# Reshaping a nanobody against ornithine decarboxylase antizyme

The target is ornithine decarboxylase antizyme from Pristionchus pacificus.

Target sequence: MSSSIVLSNNNSNSNSMSMIGQSPPCCSDVPNTPASEEMTRMVKNVVASWEWVPLGKDKVGIIIPADQDHRQVHKSRFVDLLEFCDETMKVKEVIAVFGRADLTVAAGFPRTLRYVGFRVVAPENFPPTLDATTHFAMTYVV

Starting nanobody, numbered sequentially along the chain: DVQLVESGGGLVQPGGSLRLSCAASESLSSKEYLAWYRQGPGEQRELVAVIRSGSLTIYADSVKGRFTISRDNAKNMVYLLMSNLRPEDTAVYYCNRLNSGPWGQGTQVTVSS

Predicted complex (target, then binder):
């Protein structure tokens, strides 16, 4: 039995800068849609001082203060963030990013991440967007 | 509230250079991340470059090697030096604290067709 197919056509012409068309991903490999706005909200909901950046097509960085006290981290919200990265953002790795010069052994938060399942990223494995001489990174494969 | 005002946009030829400036209304902590974003025609806003201190920089892959972000804390200024410009770099450029709003008016960069 034949079926009719309705094709969606944009008939915009002279001023066809219509917002209805799809914009391809621009310079970021991570979606920068309403999901990106939700990502910001999810990150800030874990710890208000945290930030995030795209680090490639399937990687996202969470920027964490070197002196982060593990007791201030909302653990269930952190789990929710990791699930969001996997299920909605479709990333393969979540990378915790620290300024290398700011780290101290006494801060201890990288150690806490180790127990959660994060692993240190060797400098040769850094994403190209991130400089290993100035940053320290740990990755969680989602 | 800190206001960030972009300037320095304009029309340039492909292969040309341009420096964007961003003036903050008050001192910003040296520990804060500041960023340039851009939004092309019909596109969503995207991150271009990030800086906290002079050596803590992150660049979008598409601009790496062509764009340089810098920061002058004494003048409360952030800069984006753009070199070897391409038509794909045409956009309104915005400066802000990383992952923050609200947004200013931005500054238009047009790389001639």
């Amino acid at each position: 039995m034949s079926s009719s197919i309705v094709l969606s056509n944009n008939n915009s012409n002279s001023n066809s800068m219509s917002m209805i068309g799809q914009s391809p991903p621009c310079c970021s490999d991570v979606p920068n849609t309403p999901a990106s706005e939700e990502m910001t909200r999810m990150v800030k909901n874990v710890v208000a001082s945290w930030e995030w950046v795209p680090l490639g097509k399937d990687k996202v960085g969470i920027i964490i203060p070197a002196d982060q006290d593990h007791r201030q981290v909302h653990k269930s919200r952190f789990v929710d963030l990791l699930e969001f990265c996997d299920e909605t953002m479709k990333v393969k790795e979540v990378i915790a990013v620290f300024g290398r010069a700011d780290l101290t052994v006494a801060a201890g938060f990288p150690r806490t991440l180790r127990y959660v399942g994060f692993r240190v990223v060797a400098p040769e494995n850094f994403p190209p967007t991130l400089d290993a001489t100035t940053h320290f990174a740990m990755t969680y494969v989602v | 509230d800190v206001q960030l005002v972009e300037s320095g946009g304009g029309l340039v030829q492909p292969g040309g250079s341009l420096r964007l400036s961003c003036a903050a209304s008050e001192s910003l902590s040296s520990k804060e991340y500041l960023a340039w974003y851009r939004q092309g025609p019909g596109e969503q806003r995207e991150l271009v470059a990030v800086i906290r201190s002079g050596s803590l920089t992150i660049y979008a892959d598409s601009v790496k090697g062509r764009f340089t972000i810098s920061r002058d804390n004494a003048k409360n200024m952030v800069y984006l030096l753009m070199s070897n410009l391409r038509p794909e770099d045409t956009a309104v450029y915005y400066c802000n604290r990383l992952n923050s709003g609200p947004w200013g008016q931005g500054t238009q960069v047009t790389v001639s067709s």

All structures and binding effects described here come from prediction rather than measurement.

## Round 1: Y33F/R52H/L98Q

Q: The binder's Y33 rests on target I63, its R52 forms a salt bridge with target D102, and its L98 lies against target E51 and V53. Does Y33F/R52H/L98Q weaken predicted binding?

A: Yes, sharply. No reliable complex emerges, and no single swap can be blamed. The starting design remains the parent sequence, which changes only when a variant beats it.

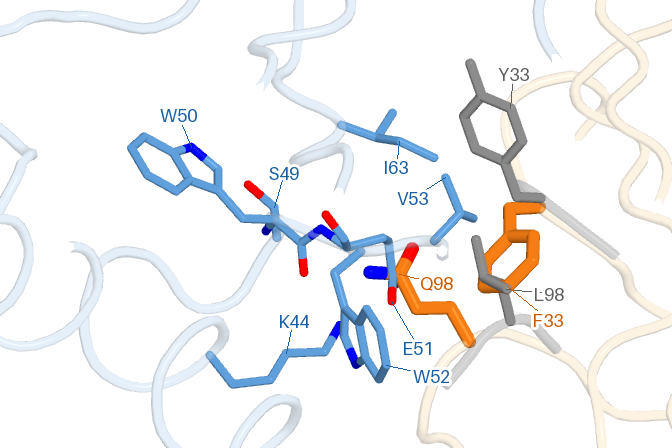
L98Q and Y33F overlaid on the parent's pose near target E51, V53 and I63, with old side chains gray, new ones orange and target residues blue. The close-ups each come from a single predicted structure, whose polar contacts are dashed; the discussion ignores those that don't recur across predictions.

## Round 2: Y33D

Q: Y33, in the binder's CDR1, leans on target I63. How does Y33D stack up against the parent sequence on predicted binding?

A: Behind it. The aspartate lands near target E51, and repulsion between the two acids is the likely cause. The binder shifts, losing R52's salt bridge to D102 and one of N99's hydrogen bonds to target W52.

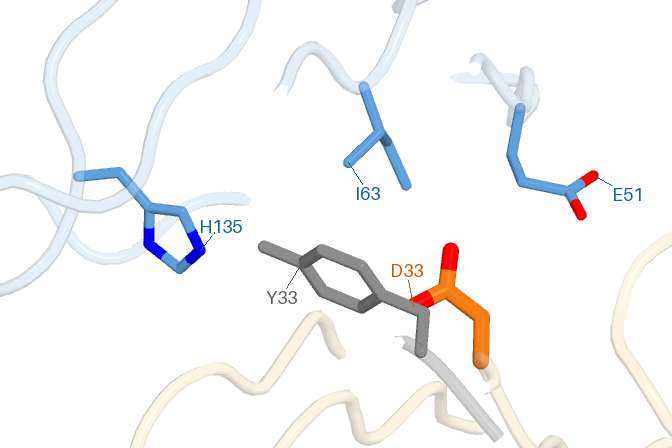
Y33D with target E51, I63 and H135.

## Round 3: R52P

Q: Say we engineer R52P into CDR2, replacing the arginine paired with target D102. Predicted gain, loss, or no real change?

A: No real change, so the parent stays. Proline makes no lasting contact, and the binder moves, costing N99 hydrogen bonds to target E51 and W52. New framework contacts may compensate: Y37 and W103 meet target P31, and K64 hydrogen-bonds to the backbone of target L130.

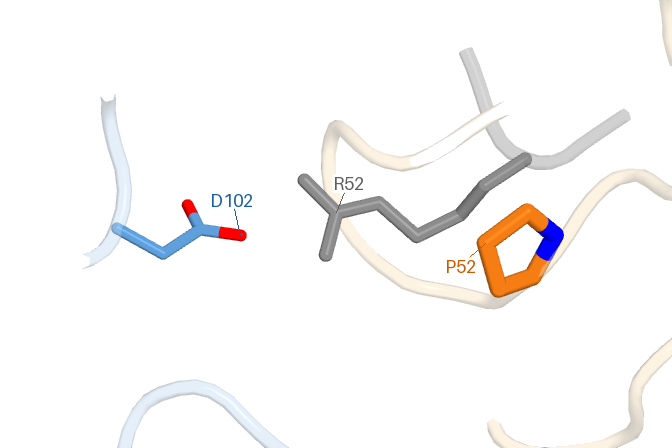
R52P with target D102.

## Round 4: I58V

Q: The binder's I58, in CDR2, nestles against target V53, T129 and L130. Tighter or looser predicted binding after I58V?

A: Much looser, with no dependable docking position. Valine is only one carbon shorter, which suggests that this largely hydrophobic patch needs isoleucine's full reach.

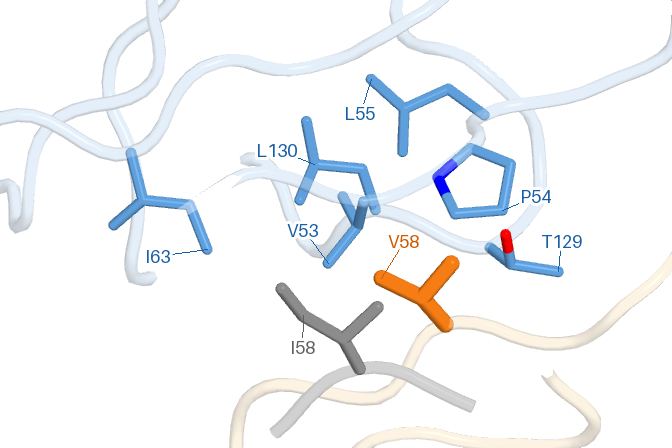
I58V with target V53, I63, T129 and L130.

## Round 5: L98F

Q: In the binder's CDR3, L98 presses against target E51 and V53. Does L98F weaken modelled binding?

A: Yes, by a lot, and the binder's placement becomes uncertain. Phenylalanine keeps the hydrophobic character, so its larger, flat ring may simply fit poorly against this target strand.

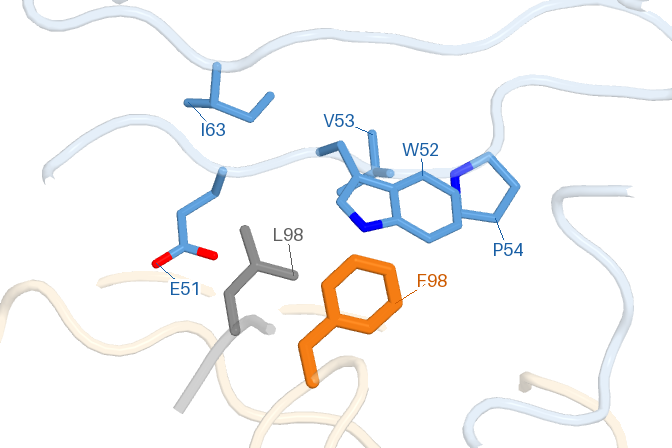
L98F with target E51, W52 and V53.

## Round 6: N99Y

Q: The binder's N99, in CDR3, hydrogen-bonds to target E51 and W52, including the W52 backbone, and also rests against that tryptophan. How does N99Y compare with the parent sequence on predicted binding?

A: Far behind, without a convincing bound structure. Asparagine's compact amide both donates and accepts hydrogen bonds, an arrangement that bulky tyrosine probably cannot reproduce here.

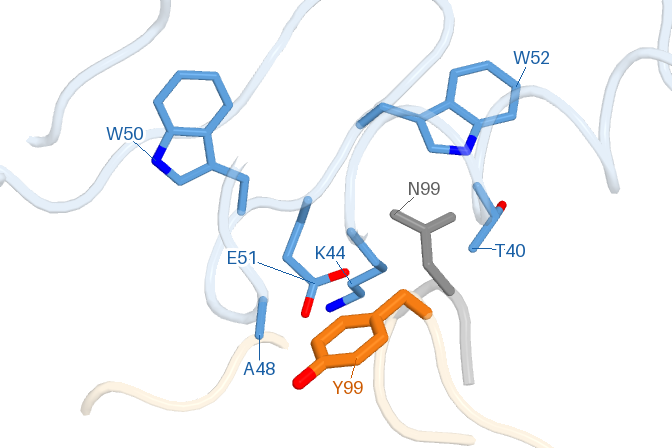
N99Y overlaid on the parent's pose, with target T40, E51 and W52.

## Round 7: R52W/I58L/N99Q

Q: On the binder, R52 pairs with target D102, I58 covers V53, T129 and L130, and N99 bonds to E51 and W52. Say we introduce R52W/I58L/N99Q. Gain, loss, or no real change in expected binding?

A: A large loss, leaving no trustworthy complex. Three contact points change at once, so their effects cannot be separated.

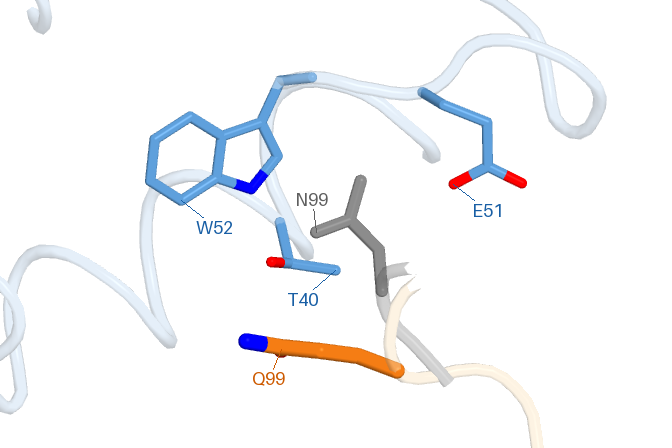
N99Q overlaid on the parent's pose, with target T40, E51 and W52.

## Round 8: V50N/S55R/L98S

Q: The binder's V50 and S55 only graze target V53 and T134, respectively, while its L98 sits against E51 and V53. Tighter or looser predicted binding after V50N/S55R/L98S?

A: Far looser, and the docking is unresolved. Losing leucine's nonpolar surface is a plausible cause, but either CDR2 swap could contribute.

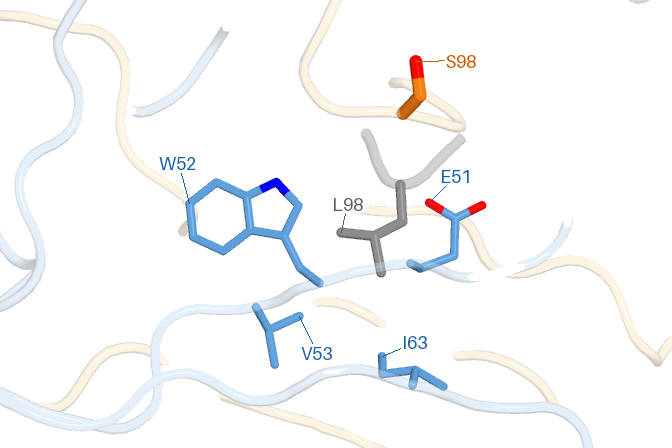
L98S overlaid on the parent's pose, with target E51, W52 and V53.

## Round 9: I58A

Q: The binder's I58 contacts target V53, T129 and L130. Does I58A weaken predicted binding?

A: Yes, severely, and no clear binding mode remains. Alanine removes even more side chain than valine, probably leaving the hydrophobic patch poorly covered.

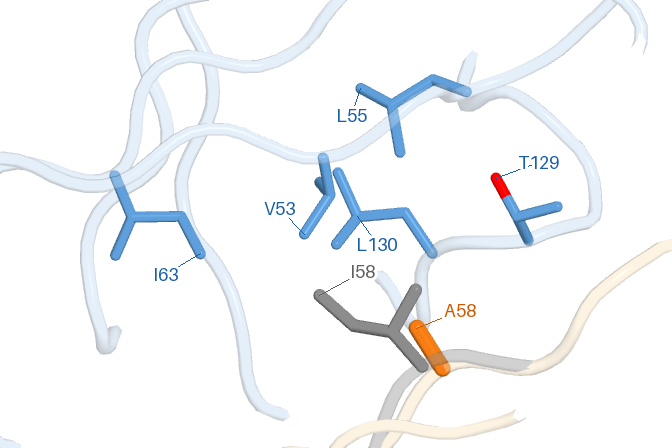
I58A overlaid on the parent's pose, with target V53, T129 and L130.

## Round 10: I58Q

Q: How does I58Q, replacing that same isoleucine against target V53, T129 and L130, stack up against the parent sequence on computed binding?

A: Far behind, with no position that can be trusted. Glutamine has the length, but its polar tip likely suits these greasy neighbors badly.

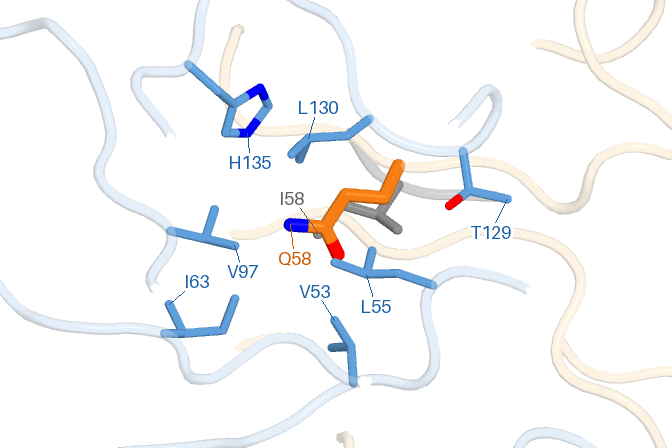
I58Q with target V53, T129 and L130.

## Round 11: L56N

Q: The binder's L56, in CDR2, lies on target T134 and H135. Say we engineer in L56N. Predicted gain, loss, or no real change?

A: Gain. The pose adjusts and N56 hydrogen-bonds to H135. In this arrangement, an amide may suit the two polar neighbors better than leucine does. L56N joins the parent sequence.

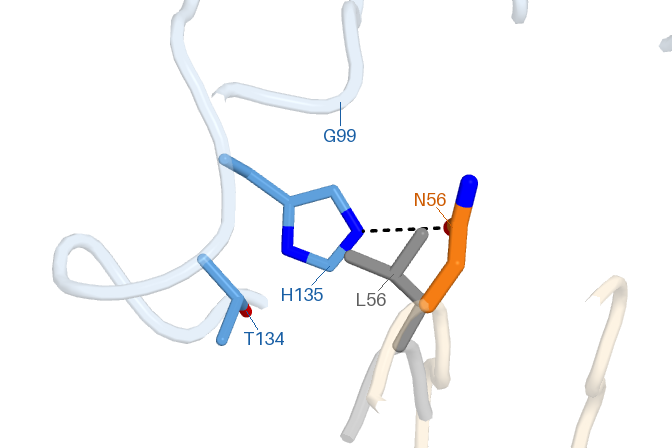
L56N with target G99, T134 and H135.

## Round 12: N99R

Q: The binder's N99 still rests on target W52 and hydrogen-bonds to it and to E51. Tighter or looser modelled binding after N99R?

A: Much looser, with no credible complex. A positive charge near E51 sounds attractive, but arginine, like tyrosine, is probably too large to make asparagine's close-range bonds.

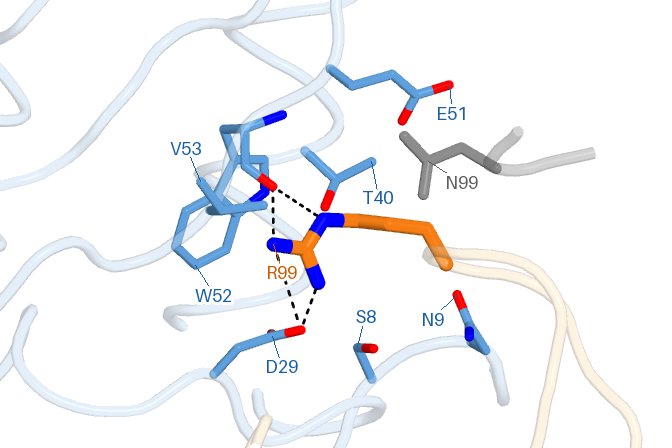
N99R with target T40, E51 and W52.

## Round 13: Y33G

Q: In the current parent sequence, Y33 touches both E51 and I63 of the target. Does Y33G weaken predicted binding?

A: No, it strengthens it. The G33 backbone hydrogen-bonds to E51. The binder's R52 switches its salt bridge from D102 to E51 and settles on I63, while its W103 reaches target N32. The N56 bond to H135 and the N99 bond to E51 disappear.

Removing the ring apparently makes room for E51 to pair with both backbone and arginine, without the repulsion aspartate brought. Y33G is carried forward with L56N.

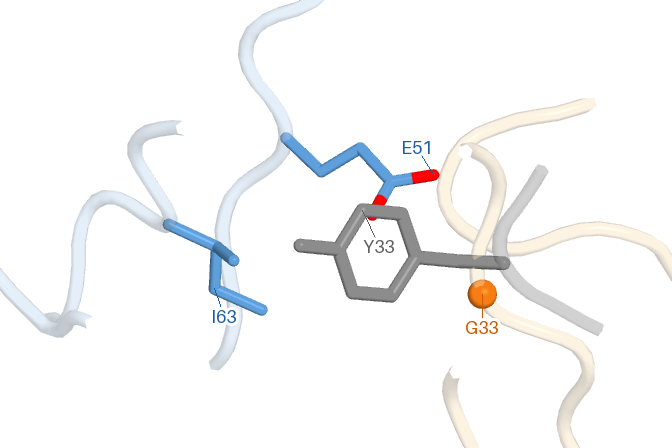
Y33G with target E51 and I63.

## Round 14: I58L

Q: The binder's I58 now contacts target I63, T129 and L130. How does I58L measure up to the parent sequence on predicted binding?

A: Behind it. The binder shifts, and leucine touches V53 and L130 instead. The two side chains are equal in size, so the position of the branch seems to matter too.

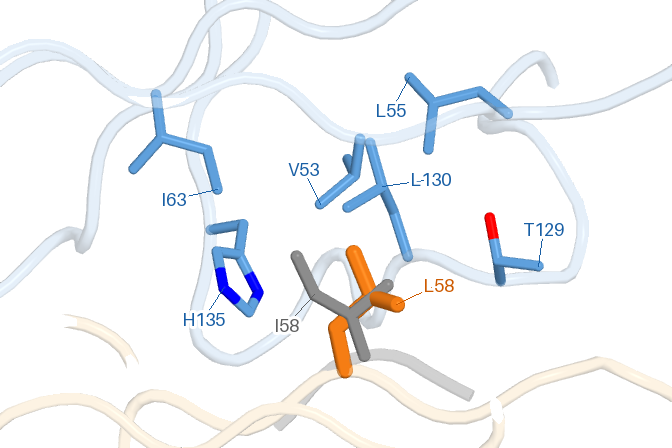
I58L with target V53, I63, T129 and L130.

## Round 15: G33A

Q: The binder's G33 hydrogen-bonds to target E51 through its backbone. Say we put in G33A. Gain, loss, or no real change in predicted binding?

A: A large loss. A33 only brushes E51, and the hydrogen bond is gone. Even a methyl group may obstruct this close approach, or the backbone may need a shape that favors glycine.

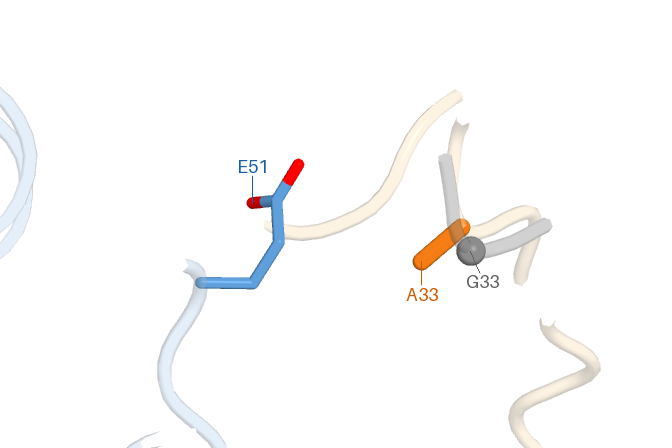
G33A with target E51.

## Round 16: R52S

Q: The binder's R52 forms a salt bridge with target E51 and lies against I63. Tighter or looser predicted binding after R52S?

A: Far looser. Serine still touches I63 but cannot supply the salt bridge. The pose moves, bringing the binder's N56 onto target H135 and pulling its R45 off target P31. Proline was tolerated when the arginine faced D102, so the pairing with E51 appears to be the more valuable one.

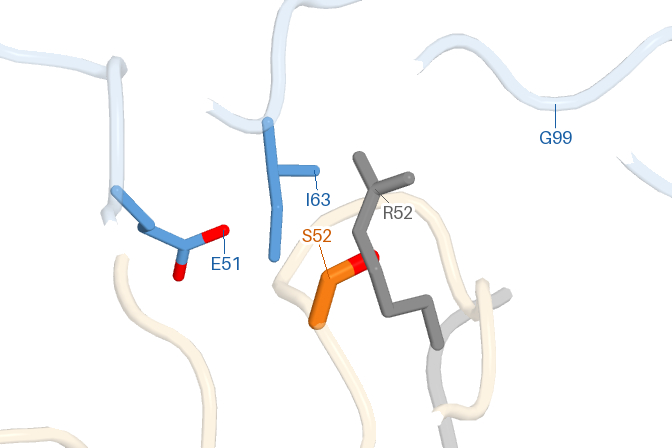
R52S with target E51, I63 and G99.

## Round 17: L34M

Q: L34, in the binder's CDR1, has no consistent contact with the target. Does L34M weaken expected binding?

A: No, binding looks unaffected. Methionine also stays clear of the target, which probably explains the tie. Elsewhere, the binder's E46 comes near the similarly charged target D29. The parent keeps L34.

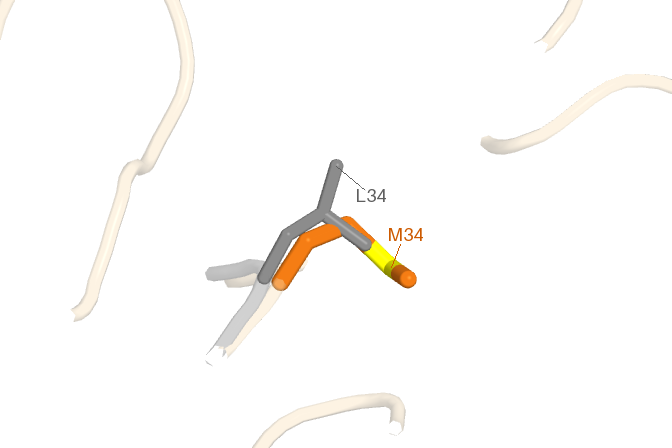
L34M, with no target residue close enough to draw.

## Round 18: L34M/G54A/N56L

Q: The binder's L34 and G54 make no lasting target contacts, and its N56 now only skims target G99, T134 and H135. How does L34M/G54A/N56L stack up against the parent sequence on predicted binding?

A: Ahead of it. M34 and A54 stay off the target, but the restored L56 rests on target F98 and G99, a different spot from its original one. The binder's S53 and S55 both gain hydrogen bonds to target D102, although its E46 again sits near D29.

With the H135 bond already gone, a nonpolar residue may serve position 56 better, and alanine may steady CDR2. Neither swap is tested alone, and L34M by itself made no difference, so the credit cannot be assigned. All three are kept.

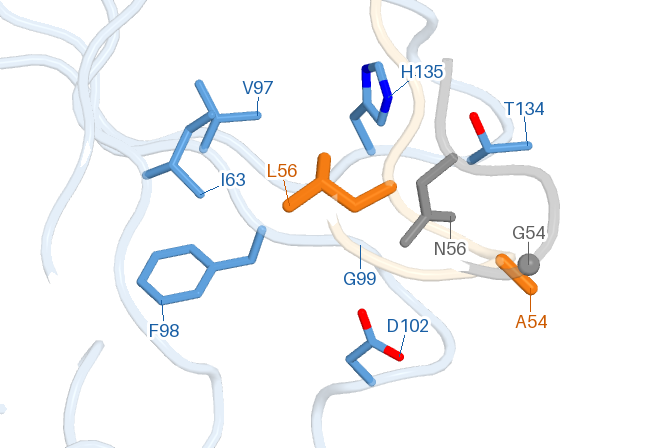
N56L and G54A with target F98, G99, D102 and H135.

## The best design

The round 18 variant is the best overall, with a confidently modelled interface and much better predicted binding than the start. Since position 56 returns to leucine, its net changes are Y33G/L34M/G54A.

Final sequence: DVQLVESGGGLVQPGGSLRLSCAASESLSSKEGMAWYRQGPGEQRELVAVIRSASLTIYADSVKGRFTISRDNAKNMVYLLMSNLRPEDTAVYYCNRLNSGPWGQGTQVTVSS

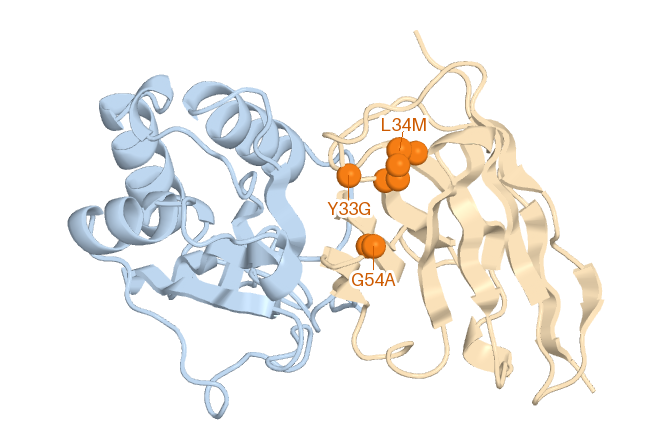
The whole final complex, with the target pale blue, the binder pale orange and side chains that differ from the start as orange spheres.

## What this target wants from a binder

The predictions favor a close fit around target E51, W52 and V53. Glycine at binder position 33 offers E51 a backbone hydrogen bond, and arginine at 52 adds a salt bridge while covering target I63. In CDR3, they favor leucine at 98 against E51 and V53, and a compact asparagine at 99 to bond with the W52 backbone.

In CDR2, isoleucine at 58, against target L130, is preferred over every alternative tried. Position 56 depends on context: asparagine helps when it reaches target H135, while the best design places leucine on F98 and G99. That design also uses serines at 53 and 55 to engage target D102, and framework residues Y37, Q44, R45, L47 and W103 to meet the target loop from D29 to N32, though no swap tests these contacts individually.

The predictions disfavor an acid or even alanine at binder position 33, serine at 52 once the E51 salt bridge exists, an aromatic ring at 98, large side chains at 99, and shorter, polar or differently branched ones at 58.